The target is the inactive TPR repeat-containing thioredoxin TTL3-like isoform X1 from Rhododendron vialii.

Target sequence: MLLYNVKLVIRARSQGKDLFNSGRFSDACTTYGEGLKYVLSNSVLYCNRAVCWSKLELWDESVEDCNRALKIQPNYTKALLRRAVSNAKLEHWAEAVRDYEILGRKLPGDNEVAESLLRAQVALKRLRLEEFHNANSTGELEEVSSLHRSKAAISSPGGCGGQPRTSKSRRHKNRSIFQQSTFTKVASR

Starting binder sequence: SMIDEVEDAIENDGSLSPFERFFLKLFLRVLKAFQHDDDAADKEAKELFKQMEATFEKIEAEYAAQ

Backbone model:
Amino acid sequence: MLLYNVKLVIRARSQGKDLFNSGRFSDACTTYGEGLKYVLSNSVLYCNRAVCWSKLELWDESVEDCNRALKIQPNYTKALLRRAVSNAKLEHWAEAVRDYEILGRKLPGDNEVAESLLRAQVALKRLRLEEFHNANSTGELEEVSSLHRSKAAISSPGGCGGQPRTSKSRRHKNRSIFQQSTFTKVASR
Amino acid sequence: SMIDEVEDAIENDGSLSPFERFFLKLFLRVLKAFQHDDDAADKEAKELFKQMEATFEKIEAEYAAQ
């Protein structure tokens, strides 16, 4: 079980990369997804699939896989950049600004990050002004009872990439029941 | 996490045979290589996997000899 799962992850990374470099992004997404079926949490596979989703302009799917990658590796620069770009495409400006701010600190000489941060900040300011004007118009008649927020969801990155235990392959060995060593426990995954 | 579980086993499970401990050390290096998205990491994982396969065969031979 364990050796087979490790082999599948290795092959998914290699074959997915070949498909991606050939421009076959939908096939690359499928291949990366096959490597993600097993208990070996892998931020790189999630991030690579997120890049494939973004090439297909499937921005929501890209953000979701970036969130899964960042849950495993919170400071994964590639996933932060992909999430920022994808959220900007979705006009989720608050989320994009937060990621671009982190990227700006990590990559202070990167002019594209700096320009993207500025654009996202301007877009966020415009969105908040629109929300302010809408709230004032709604409240002109009476006391404002509630504000409708038009910004994107404010939730943290979703999706637990938590490792479900795979079904155990029982080895037919002459070992006693108390031979439940840590090795057997790990290798049976 | 899986890395934490494997590190704990290597450090604290005194019942591991030398081959079992070496196998878990190889697996740990593979898991850490998977955290990087470059060709060097993929090359290292492939080499470590070959060693994992060879080590596992020795572990199986130990069990069969019991």

All structures and binding effects here are computed, not measured, and could be mistaken.

## Variant 1: V6A, E53K, Y63R

The binder's V6 (helix 1) grazes target V186, while its E53 and Y63 (helix 3) brush target L3 and F183/T184, respectively. For the V6A, E53K, Y63R variant, predicted binding deteriorates sharply. No reliable complex emerges. Such faint contacts do not explain the loss, and no single swap can be blamed.

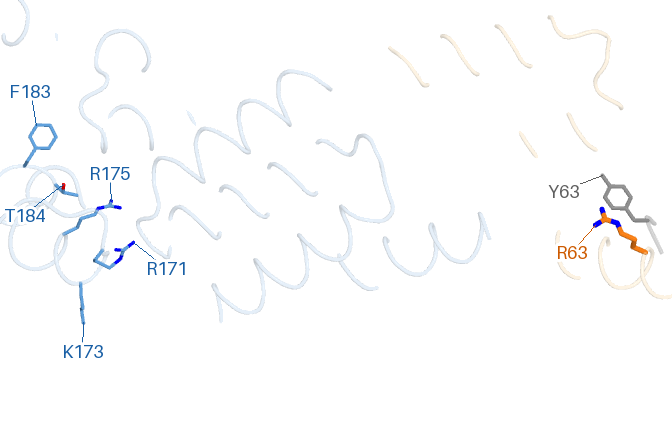
Y63R near target F183, T184 and R175, with the old side chain gray, the new one orange and target residues blue. The close-ups each come from a single predicted structure, whose polar contacts are dashed; a bond that most other predictions lack is treated as absent in the text.

## Variant 2: L24Y, F34W

In binder helix 2, L24 rests against target F183 and V186. F34 lies against target V9, I10 and R13, and forms a backbone hydrogen bond with R13. When L24Y and F34W are introduced, modelled binding declines steeply. The binder finds no convincing placement. Both side chains grow, so crowding at either site is possible.

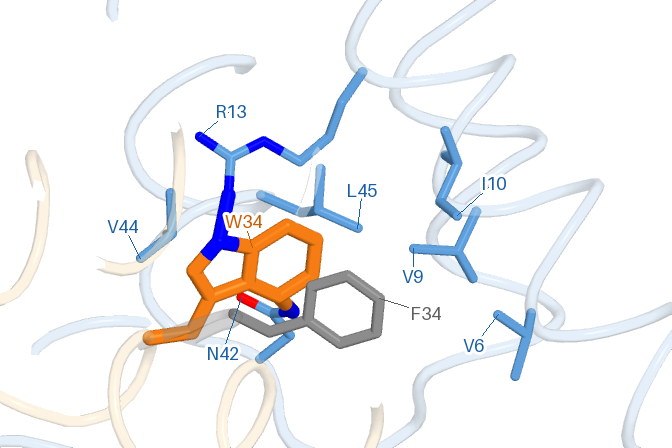
F34W beside target V6, V9, I10 and R13.

## Variant 3: L24Y, F27Y, Y63R

Binder L24 meets target F183 and V186, F27 meets target L2, V6, L40 and V186, and Y63 skims target F183 and T184. With L24Y, F27Y and Y63R present, the hold on the target is expected to tighten, and all three swaps carry forward.

The binder shifts. Y24 now lies against target L2, F178 and F183, Y27 keeps L2 and V6, and R63 has no lasting partner. Binder V30 reaches target V6, and D37 hydrogen-bonds to target N48. Binder D13, E20 and F23 lose contacts with target T182, F183 and L2, respectively. The new seating may suit the hydrophobic surface better, though no swap is isolated.

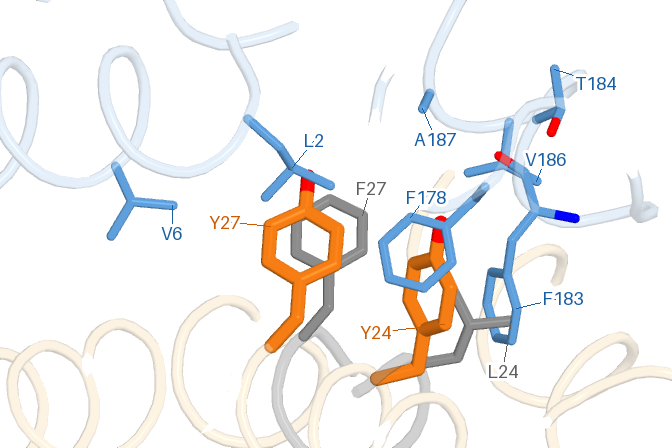
F27Y and L24Y among target L2, V6, F178 and F183.

## Variant 4: F34W

Binder F34 sits against target V9, I10 and R13, now with backbone hydrogen bonds to both R13 and N42. The F34W form is predicted to perform far worse than the best design so far. It yields no dependable binding geometry. The larger indole ring apparently cannot be accommodated in this version of the binder.

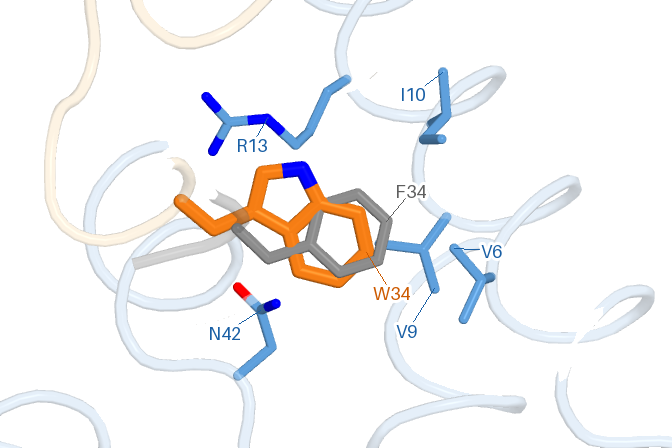
F34W with target V9, I10, R13 and N42.

## Variant 5: F34H, A45V, F56N

Binder F34 covers target V9, I10 and R13. In helix 3, A45 touches target I10 and F56 touches target L3. For the F34H, A45V, F56N variant, binding probably weakens greatly. The complex is left unresolved. Two hydrophobic rings become polar and a small side chain gains a branch, and any of these could disturb the packing.

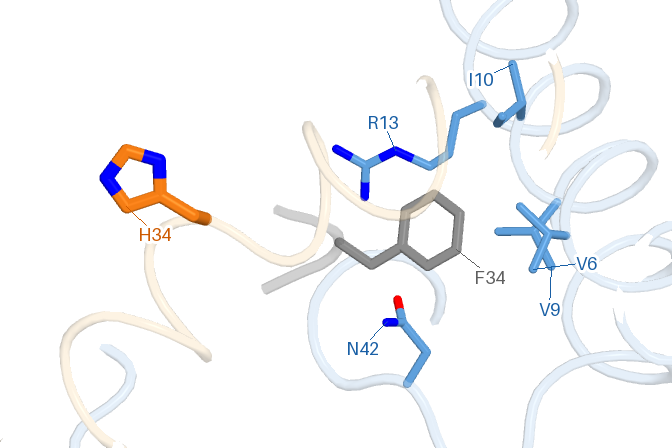
F34H laid onto the earlier design's pose, near target V9, I10 and R13.

## Variant 6: F34R

This swap puts a positive charge at binder position 34, where phenylalanine contacts target V9, I10 and R13. Once F34R is introduced, computed binding falls off severely. No credible arrangement is found. Arginine probably covers the nonpolar patch poorly, and target R13 may repel it.

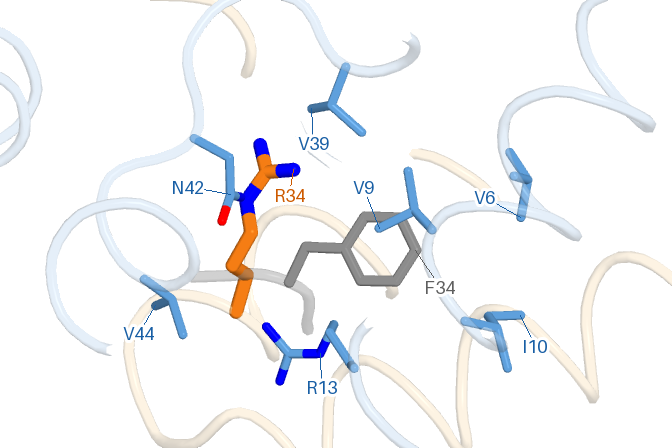
F34R laid onto the earlier design's pose, near target V9, I10 and R13.

## Variant 7: I59P

Binder I59, in helix 3, has no persistent target contact in the best design so far. With I59P in place, the binder's hold is predicted to loosen drastically. Its position on the target becomes uncertain. Proline lacks the backbone NH that a helix needs, so the likely damage is to the binder's own fold.

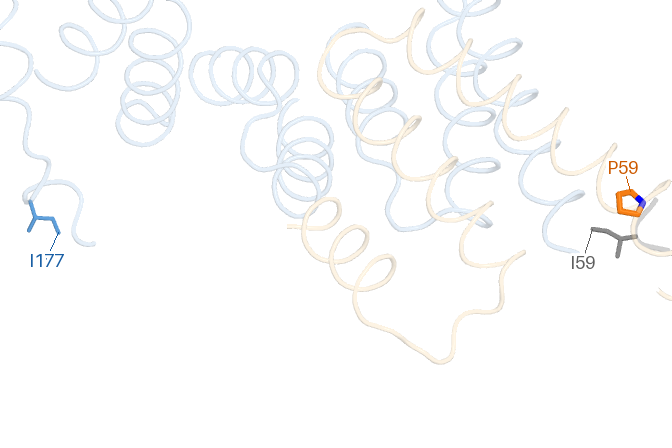
I59P with target I177.

## Variant 8: A45M

The methyl group of binder A45 nestles against target I10. The A45M form is modelled to bind much less well than the best design so far. No clear docking position remains. The space beside I10 may be too tight for methionine's long side chain.

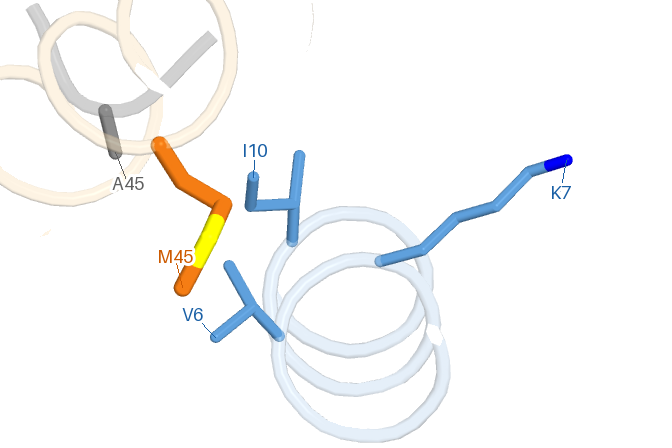
A45M laid onto the earlier design's pose, near target V6, K7 and I10.

## Variant 9: F23R, D38N, F49M

Binder F23 (helix 2) grazes target L2 and L3, and loop residue D38 grazes target K17. F49 (helix 3) spans target L3, V6, K7 and I10. For the F23R, D38N, F49M variant, predicted binding deteriorates heavily. The chains form no trustworthy complex. Losing F49's broad ring or placing a charge beside two leucines could each be responsible.

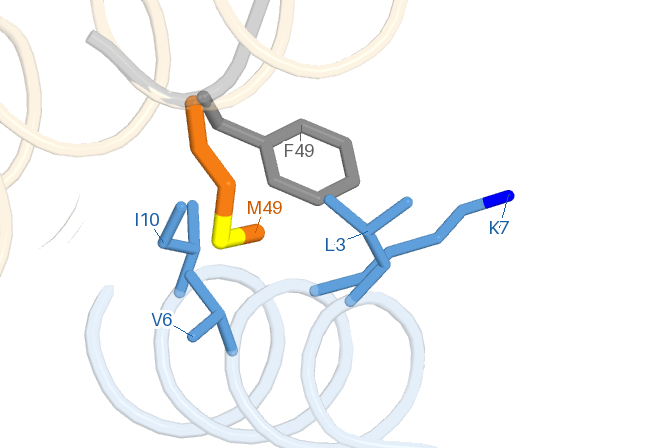
F49M laid onto the earlier design's pose, near target L3, V6, K7 and I10.

## Variant 10: D38N, D42P, I59L

Binder D42, in helix 3, forms salt bridges with target R13 and K17. D38 only skims K17, and I59 has no regular partner. When D38N, D42P and I59L are introduced, expected binding drops sharply. The binder has no well-defined placement. D42P is a plausible cause, since it removes the bridging charge and may strain the helix, but it is not tested alone.

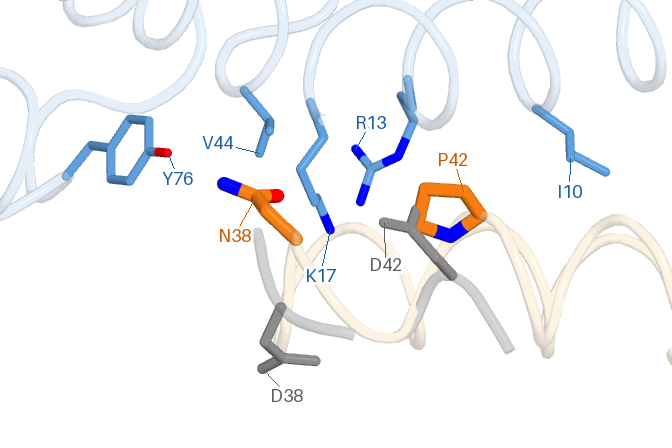
D42P and D38N laid onto the earlier design's pose, near target R13 and K17.

## Variant 11: S17T, Y24L, Y27L

Binder loop residue S17 makes no lasting target contact. Y24 touches target L2, F178 and F183, and Y27 touches L2 and V6. With S17T, Y24L and Y27L present, the grip is predicted to stay about the same, and the swaps are not kept.

T17 remains unengaged, L24 meets target F183 and V186, and L27 keeps only L2. The binder shifts, regaining the D13, E20 and F23 contacts lost in variant 3 and giving up those gained by V30 and D37. This surface seems to accept two comparable seatings, so the tyrosines do not appear essential.

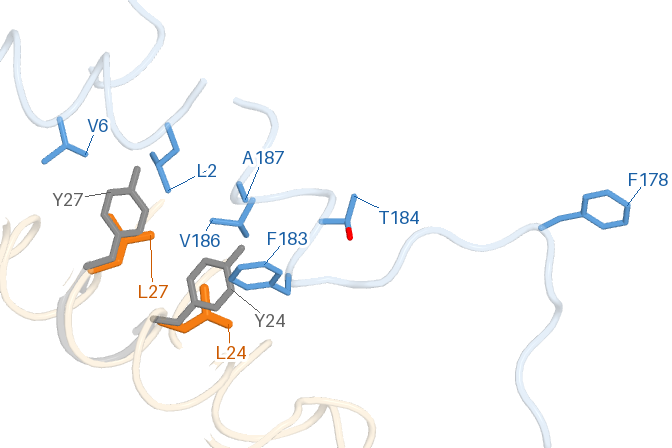
Y24L and Y27L among target L2, V6, F183 and V186.

## Variant 12: M2I

Binder M2, at the start of helix 1, just reaches target L40. The M2I form is predicted to perform on a par with the best design so far, and is set aside.

I2 lies against target L40, I177 and F178. Binder V6, E20 and F23 also pick up target F178, F183 and L2, respectively. The added contacts bring no evident benefit.

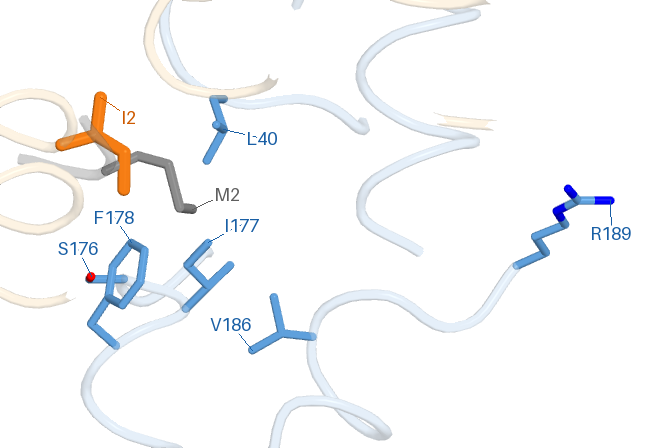
M2I near target L40, I177 and F178.

## Variant 13: L16H

Binder L16, in the loop before helix 2, brushes target F178. For the L16H variant, binding probably worsens. H16 holds no stable target contact, the binder shifts, and its D37 loses the hydrogen bond to target N48. Leucine may help position the loop in a way the more polar histidine cannot.

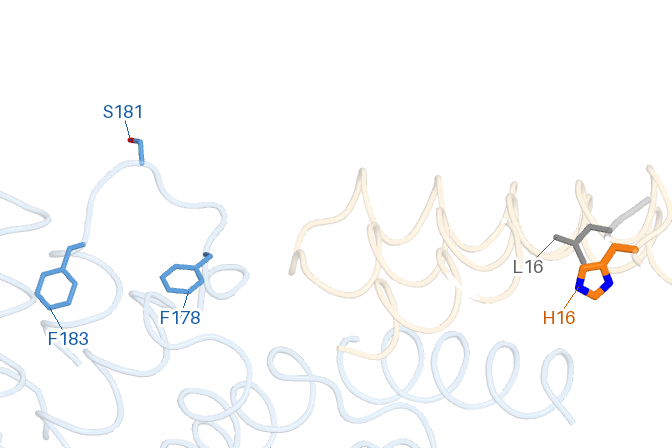
L16H near target F178, S181 and F183.

## Variant 14: S1E, Y27W

The binder's terminal S1 has no steady partner, while Y27 rests on target L2 and V6. When S1E and Y27W are introduced, modelled binding declines greatly.

E1 stays unengaged and W27 retains only L2. As the binder shifts, its M2, F23 and D42 gain packing with target L40, L2 and R13, respectively, but V30 loses target V6. The bulky indole may seat helix 2 poorly. Losing V6 contact cannot be the whole reason, since variant 11 tolerates that, and S1E may contribute.

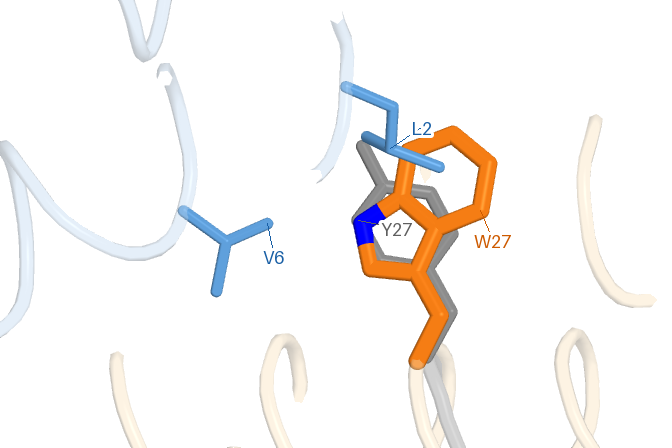
Y27W beside target L2 and V6.

## Variant 15: M2P

Binder M2 makes only glancing contact with target L40. With M2P in place, the hold is expected to tighten, and the swap carries forward.

P2 settles against L40 as the binder shifts. Proline is well tolerated in a helix's first turn, and its rigidity may steady the start of helix 1. Contact with L40 alone seems insufficient, because isoleucine makes it too, without a gain.

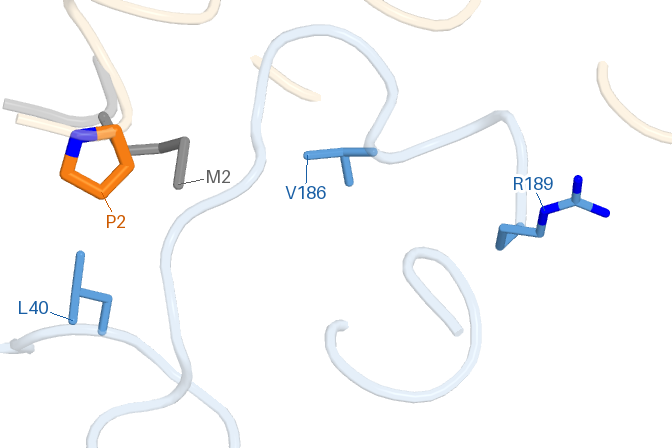
M2P near target L40, V186 and R189.

## Variant 16: L31Q, F34W

In binder helix 2, L31 has no consistent target contact, while F34 lies against target V9, I10 and R13. The L31Q, F34W form is predicted to outperform the best design so far, and both swaps are kept.

Q31 rests against target L40 and hydrogen-bonds to its backbone. W34 retains the phenylalanine's contacts, including the backbone hydrogen bonds, and adds target V6 and V39. Binder I3, V6 and Y27 gather around target L40, while V30 and A45 lose target V6 and I10. Since F34W alone is sharply unfavorable in variant 4, Q31, the inherited P2 or both probably allow a seating that fits the larger ring.

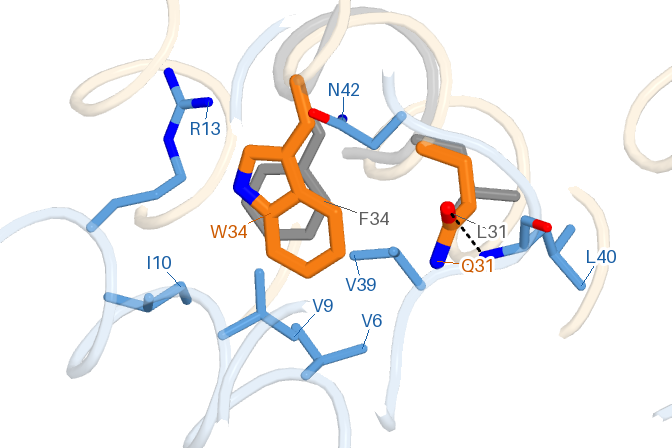
F34W and L31Q among target V6, V9, I10, R13, V39 and L40.

## What this target wants

The best design overall is variant 16, carrying M2P, L24Y, F27Y, L31Q, F34W and Y63R. It has a confidently modelled interface and is predicted to bind far better than the start.

Final binder sequence: SPIDEVEDAIENDGSLSPFERFFYKLYLRVQKAWQHDDDAADKEAKELFKQMEATFEKIEAERAAQ

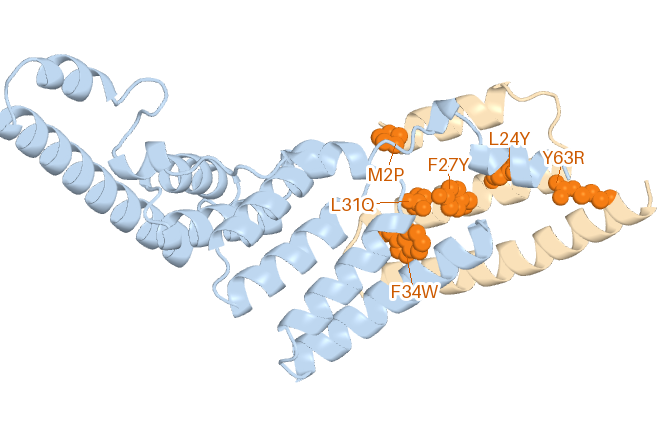
The whole final complex, with the target pale blue, the binder pale orange and side chains that differ from the start as orange spheres.

The predictions favor broad hydrophobic coverage of target L2, L3, V6, V9, I10, F183 and V186. Binder F23, Y24, Y27, W34, F49, M52 and F56 supply it, although leucines at 24 and 27 do about as well in an earlier design. Position 34 favors a large hydrophobic ring, with tryptophan succeeding only alongside Q31 and P2. Around target L40, the favored design places proline at 2, nonpolar residues at 3 and 6, and a hydrogen-bonding glutamine at 31.

At the polar edge, binder D37, D39 and D42 pair with target K78, K17 and R13, respectively, suggesting that these positions should stay acidic. Binder R63 ends up near the like charge of target R189 and has no demonstrated benefit of its own.

The predictions disfavor arginine at 34, methionine at 45, histidine at 16 and proline within helix 3. Tryptophan at 27 and removal of the rings at 23, 49 or 56 are also suspect, though these occur only alongside other swaps.